The target is an HD domain-containing protein from Acidaminococcus.

Target sequence: MDKLVLAYEVAKKFHEGQKDRAGKPYINHVKFVSDQVLPLGEEYALVGMLHDTLEDTAMDRGTLEQLFGKTVADAVALLTHDKKVPYLDYVRQIKESGNPYAIAVKKADLRNNMDLTRLPEVTEKDRERVEKYRKAYGILSEA

Starting nanobody, numbered sequentially along the chain: QVQLQESGGGLVQPGGSLRLSCAASGTIFSWDLAGWYRQAPGKERELVASIFRSRYPAYAESVEGRFTISRDNVKNTLYLQMNSLKPEDTAMYYCRDQISRSWGQGTQVTVSS

In silico complex, binder last:
Amino acid sequence: MDKLVLAYEVAKKFHEGQKDRAGKPYINHVKFVSDQVLPLGEEYALVGMLHDTLEDTAMDRGTLEQLFGKTVADAVALLTHDKKVPYLDYVRQIKESGNPYAIAVKKADLRNNMDLTRLPEVTEKDRERVEKYRKAYGILSEA
Amino acid sequence: QVQLQESGGGLVQPGGSLRLSCAASGTIFSWDLAGWYRQAPGKERELVASIFRSRYPAYAESVEGRFTISRDNVKNTLYLQMNSLKPEDTAMYYCRDQISRSWGQGTQVTVSS
């Protein structure tokens, strides 16, 4: 529990000023993802809370690993999208890694991102993006 | 822009101690997450210690128990107390504000007989 409080405060600080697609503070998104995976265990919740810090903030891998350990840092690194890699290939890399933390968190992340009811107005671009996310979710759900 | 200045390095015998300081000035980005890095000749810069909000220190395994990171919020100064120094601790030491990604200029620590 102390580590999860630390993760929340770190994520809140590093995402300060960032908004989601609905215009809400980005910390709400990462907290929601963390809450969804918390029943699986504390390290899942840590990964959920921190999952966008390497992609979207000034956080680096070394600091993340020093604060939260290798298990969390490795999972967050897997969740970090190298934009040179096509999105669905990145998702398949997560699946093929077999990392249970990264897979569970990505599924929760996708579920939240596919929720069109959070948007003030749904555009055709939003619907296309959700179709891509449904494909990604399918990849992660394969046996 | 944050300006960082390290001091306190020097030559010390094995087993000795040094206290490094890093003074921050200019537009300070709260100092919420700060760290000390080191770089030995021919090696990559490595994170030695970090601290979140003066309360949550963390250390590289190689220095845990020997080094202590701390900070003085009034003076806007980050410290690294280095005890039981070993020859492998010889390196240029840098402080960093992890939020702004600003670096100091470095201070040399040399541990030899």

All structures and binding effects here are computed estimates, and none has been tested by experiment.

We begin with L33I/I99M. The binder's Leu33, in CDR1, rests against the target's Phe14, Thr63 and Leu67, while Ile99, in CDR3, also touches Phe14. For this variant, the predicted strength of binding shrinks. No reliable pose emerges, and this trial alone cannot say which substitution is responsible. The starting design remains our template, the best so far.

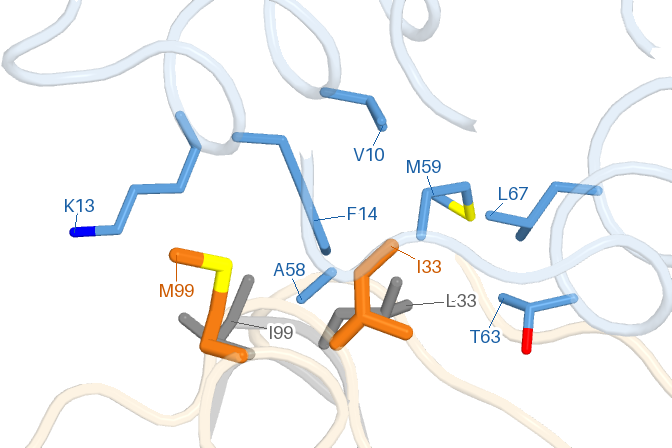
L33I/I99M near target Phe14, Thr63 and Leu67, with old side chains gray, new ones orange and target residues blue. Here and below, any dashes link polar atoms that lie close in one sampled model; a bond that most other predictions lack is treated as absent in the text.

Now take I99M alone, replacing the isoleucine that lies against target Phe14. The predicted outlook is strongly positive, and this becomes the template. Met99 keeps the Phe14 contact, and elsewhere the binder's Leu33 reaches target Met59 while its Tyr37 hydrogen-bonds to target Thr63. Flexible, unbranched methionine may fit the aromatic ring better and let its neighbors settle. This also points to L33I as the liability in the earlier pair.

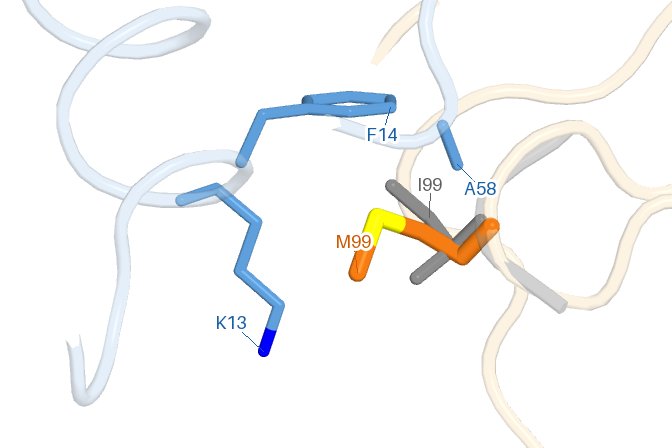
I99M beside target Lys13, Phe14 and Ala58.

M99K/S100T changes that methionine on target Phe14, together with a CDR3 serine that has no lasting contact. The pair is instructive because it is predicted to impair binding severely, so the template stays. The model cannot place this variant with confidence. A positive charge beside the target's Phe14 and Lys13 could be costly, though the two substitutions are not separated.

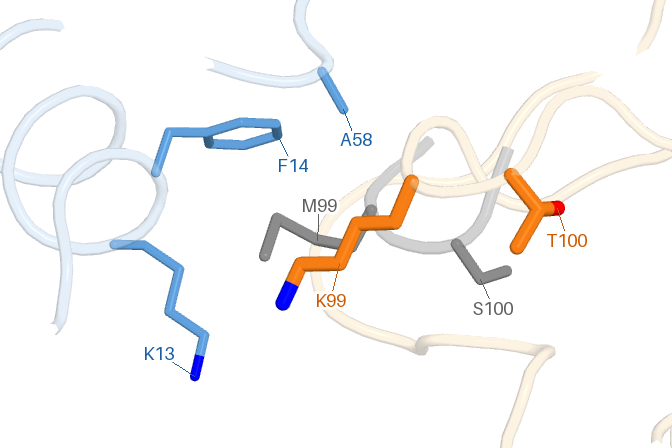
M99K/S100T beside target Lys13, Phe14 and Ala58.

In CDR2, Y56W replaces a tyrosine that leans on the target's helical Leu6. Modeled binding goes up against the template, and we carry Y56W forward. Trp56 has the same partner, so its broader ring probably covers the hydrophobic leucine more fully.

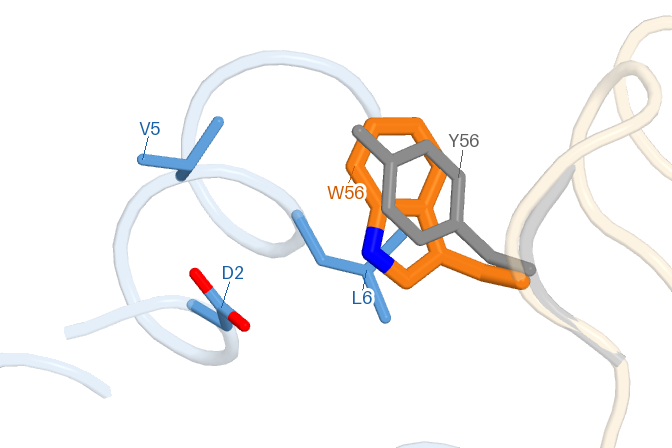
Y56W beside target Asp2, Val5 and Leu6.

W56I then exchanges that ring on target Leu6 for a branched aliphatic group. As a result, much predicted affinity is lost, and Trp56 stays. There is no dependable pose to inspect, but hydrophobicity alone seems insufficient here: tryptophan, tyrosine and isoleucine rank in order of size, suggesting that a wide, flat surface matters.

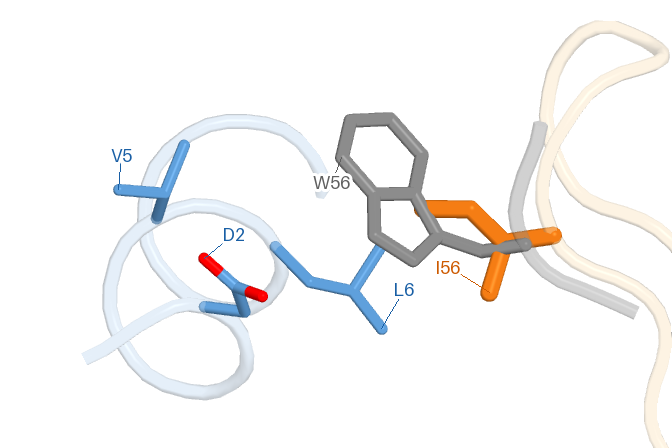
W56I beside target Asp2, Val5 and Leu6.

Next is R96Q, at a CDR3 arginine that forms a salt bridge with Asp60 in a target loop. Our model suggests that it greatly hinders recognition, leaving the template unchanged. Gln96 makes no stable contact, and the binder's Gln98 and Arg101 lose hydrogen bonds to the backbone of target Ala58 and Thr57, respectively. The charge pair probably anchors CDR3 along this loop.

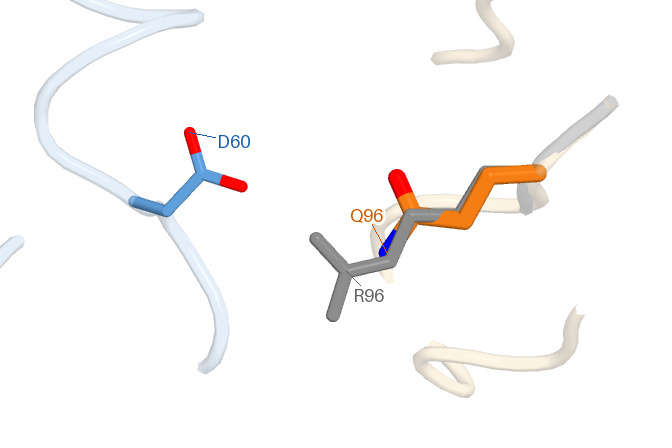
R96Q beside target Asp60.

Y59S alters a CDR2 tyrosine that only grazes target Gln66. For this variant, computed binding strength drops, and we keep Tyr59. Serine makes the same glancing contact, so the contacts do not explain the difference. A side chain this small may give the binder's own structure less support.

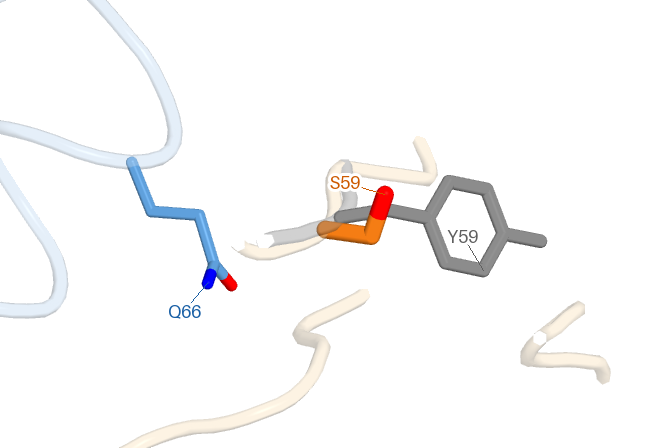
Y59S beside target Gln66.

With L33T we return to the leucine now nestled among target Phe14, Met59, Thr63 and Leu67. The predicted outlook is strongly negative, and the template holds. No credible pose is found. Threonine is shorter and more polar, a likely mismatch for this largely hydrophobic patch, and like isoleucine it branches close to the backbone.

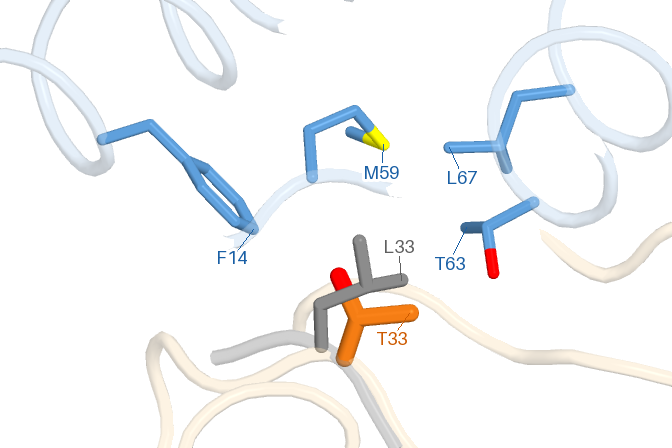
L33T among target Phe14, Met59, Thr63 and Leu67.

R53P replaces the CDR2 arginine that forms a salt bridge with target Glu9. It deserves a look because it sharply weakens modeled binding, so Arg53 is retained. The pose becomes uncertain. Proline both removes the charge and constrains the backbone, and either effect could account for the result.

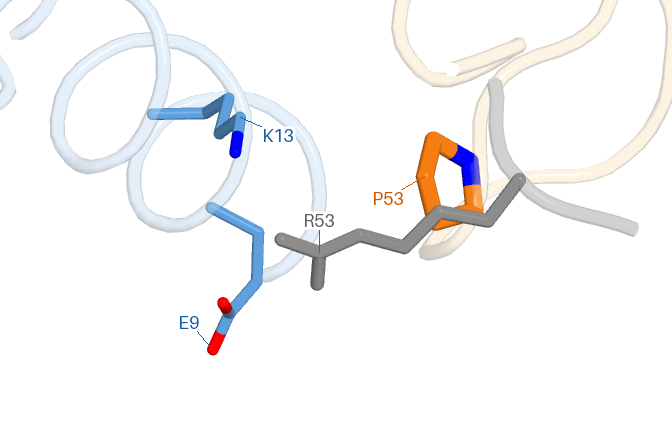
R53P, laid onto the earlier design's pose, beside target Glu9 and Lys13.

Next door, F52W enlarges a ring that sits on the target helix at Leu6, Glu9 and Val10. Predicted binding is down relative to the template, which keeps Phe52. Yet Trp52 retains those partners, reaches target Lys13 and hydrogen-bonds to Glu9. Extra contacts need not mean a better fit, and the larger ring may crowd a site that phenylalanine already fills.

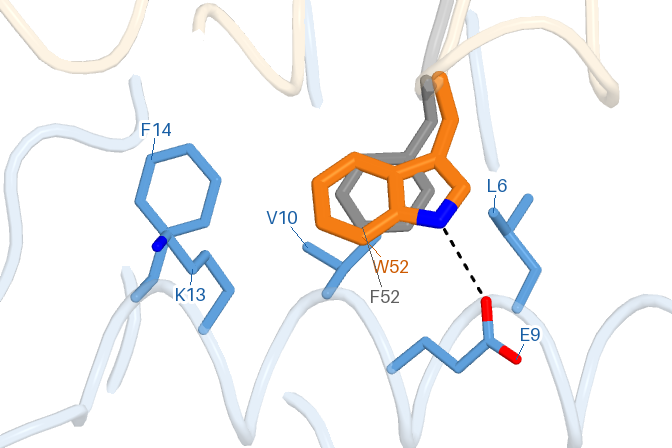
F52W against target Leu6, Glu9, Val10, Lys13 and Phe14.

Y59R puts a charged side chain where the binder's tyrosine brushes target Gln66. Predicted affinity is essentially neither gained nor lost, and the template is unchanged. Arg59 also just skims Gln66, which suggests that this peripheral position does not need an aromatic ring.

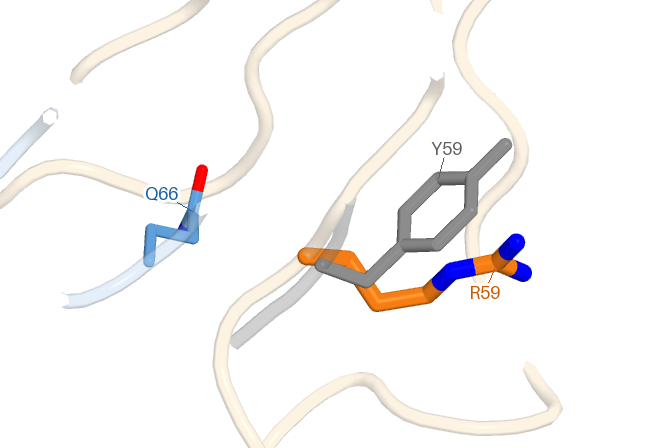
Y59R beside target Gln66.

S50R changes a small CDR2 residue that hydrogen-bonds to target Gln66 through both backbone and side chain. Our model suggests that recognition suffers badly, so Ser50 stays. Arg50 hydrogen-bonds to target Thr63 and Gln66 and presses against Thr63 and Leu67. However, the binder's Leu33 loses target Met59, its framework Leu47 loses target Thr63, and its Ala58 loses target Leu67. The long side chain probably wedges the surfaces apart.

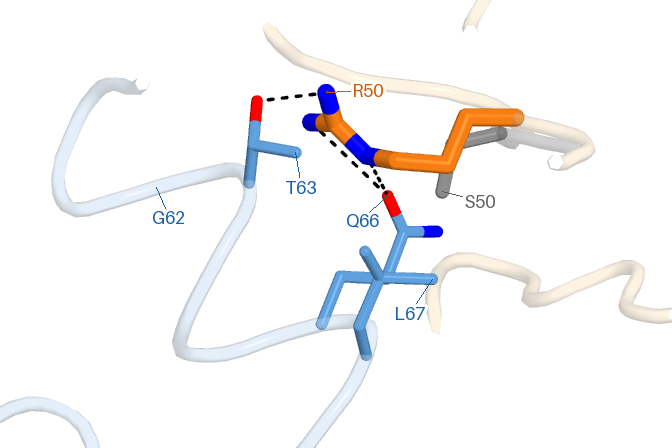
S50R beside target Gly62, Thr63, Gln66 and Leu67.

F29S/R96K combines a change at a CDR1 phenylalanine that has no persistent target contact with one at the arginine paired with target Asp60. For this variant, predicted binding strength grows, and both substitutions enter the template. Ser29 makes a backbone hydrogen bond with target Lys13, and Lys96 preserves the salt bridge. The new bond may help, or lysine may fit better, but neither substitution is tested alone.

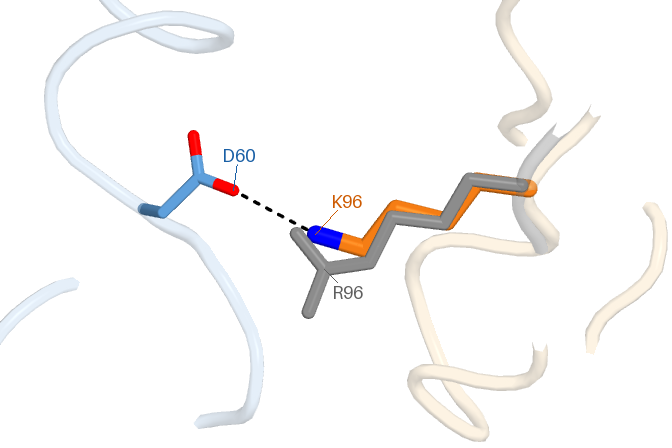
R96K beside target Asp60.

R101F replaces a CDR3 arginine that lies against target Ala58 and hydrogen-bonds to the backbone of target Ala58 and Met59. The computed outlook is markedly unfavorable, and we keep Arg101. Phe101 still touches Ala58, but its ring cannot make those bonds. The binder's Lys96 also loses its salt bridge, and its Gln98 loses target Phe14 and the bond to target Ala58. New contacts, from binder Tyr37, Gln98 and Met99 to target Asp60, Thr63 and Lys13 respectively, apparently cannot make up for the disrupted network.

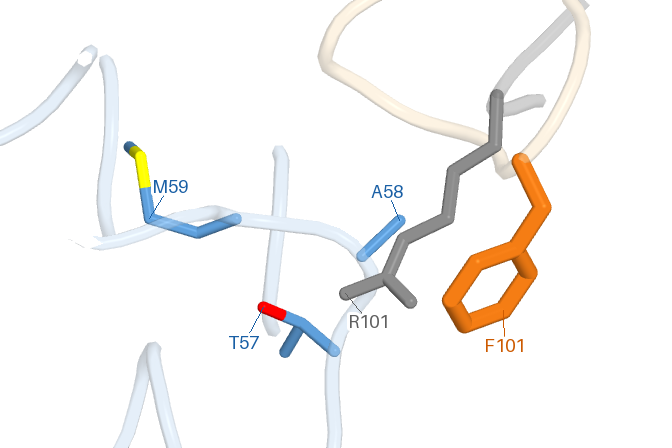
R101F beside target Thr57, Ala58 and Met59.

Q98R alters a CDR3 glutamine that touches target Phe14 and hydrogen-bonds to target Asp60, Thr63 and the Ala58 backbone. It is informative because it greatly impairs predicted binding, and the template stands. No trustworthy pose results. Arginine might seem attractive near an aspartate, but it is probably too long here, and it cannot accept hydrogen bonds as glutamine's amide can.

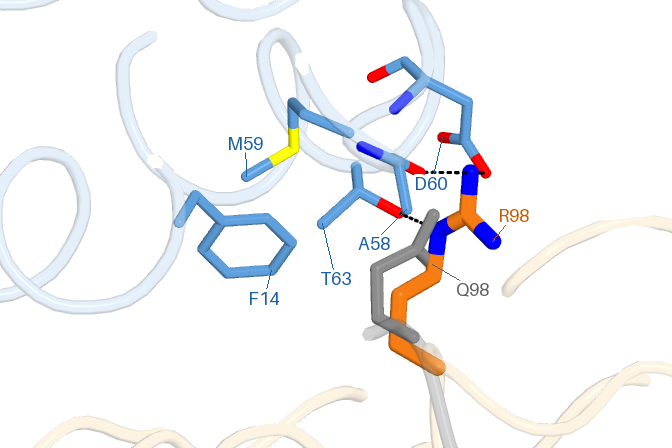
Q98R among target Phe14, Ala58, Met59, Asp60 and Thr63.

Y59L tries an aliphatic group in place of the tyrosine lightly touching target Gln66. Modeled binding is about flat against the template, so Tyr59 remains. Leu59 has the same faint contact. With arginine and leucine tolerated but serine disfavored, some bulk seems to matter more than any particular chemistry.

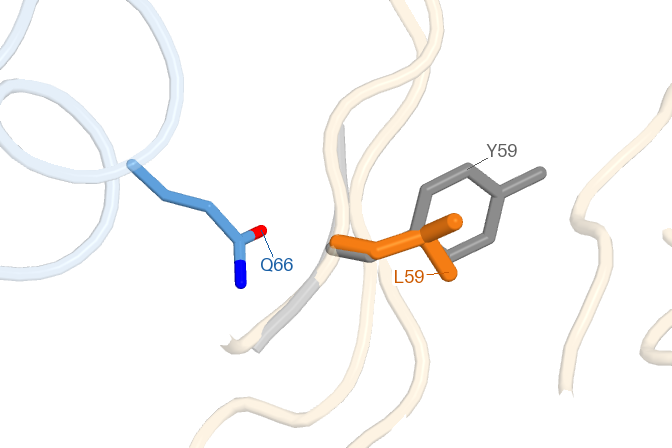
Y59L beside target Gln66.

L33Y brings an aromatic ring to the leucine's place among target Phe14, Met59, Thr63 and Leu67. As a result, predicted affinity falls steeply, and Leu33 is kept. The model gives no convincing pose. Tyrosine is probably too bulky, and together with the isoleucine and threonine results this suggests a patch selective for leucine's shape.

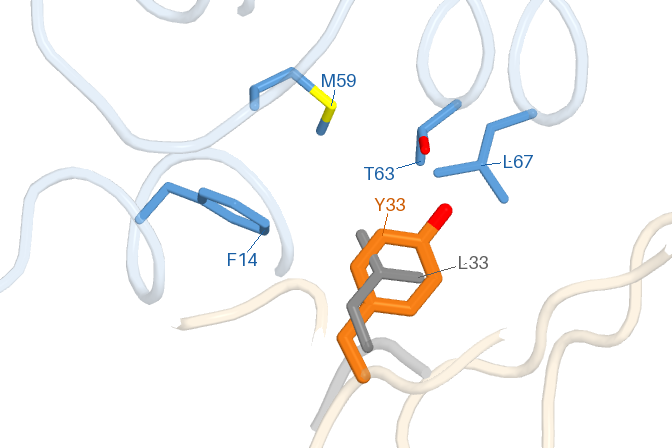
L33Y among target Phe14, Met59, Thr63 and Leu67.

The best design overall carries F29S/Y56W/R96K/I99M. It is predicted to bind far better than the starting nanobody, with a confidently modeled interface.

Its sequence is: QVQLQESGGGLVQPGGSLRLSCAASGTISSWDLAGWYRQAPGKERELVASIFRSRWPAYAESVEGRFTISRDNVKNTLYLQMNSLKPEDTAMYYCKDQMSRSWGQGTQVTVSS

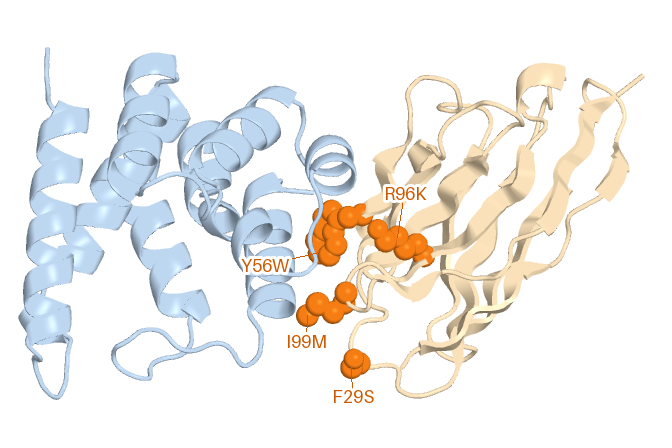
The whole final complex, with the target pale blue, the binder pale orange and the side chains that differ from the start as orange spheres.

So what does this target want from a binder? The predictions favor closely fitted hydrophobic side chains on its helices: leucine at binder position 33 against Phe14, Met59, Thr63 and Leu67, methionine at 99 on Phe14, phenylalanine at 52 over Leu6 and Val10, and tryptophan at 56 on Leu6.

Around these, they favor a polar network. The target's loop from Ala58 to Asp60 is best met by a positive charge at binder position 96, glutamine at 98 and arginine's hydrogen-bond donors at 101. The binder's Arg53 pairs with target Glu9, and its small Ser50 suits target Gln66. Serine at 29 adds a backbone bond with target Lys13, though its benefit is seen only alongside Lys96.

The predictions argue against extra bulk at binder positions 33, 50, 52 and 98, branching next to the backbone at 33 and 56, and giving up the positive side chains at 53, 96 and 101. Position 59 is permissive, short of shrinking it to serine. Above all, they disfavor winning new contacts at the cost of those the neighboring residues already make.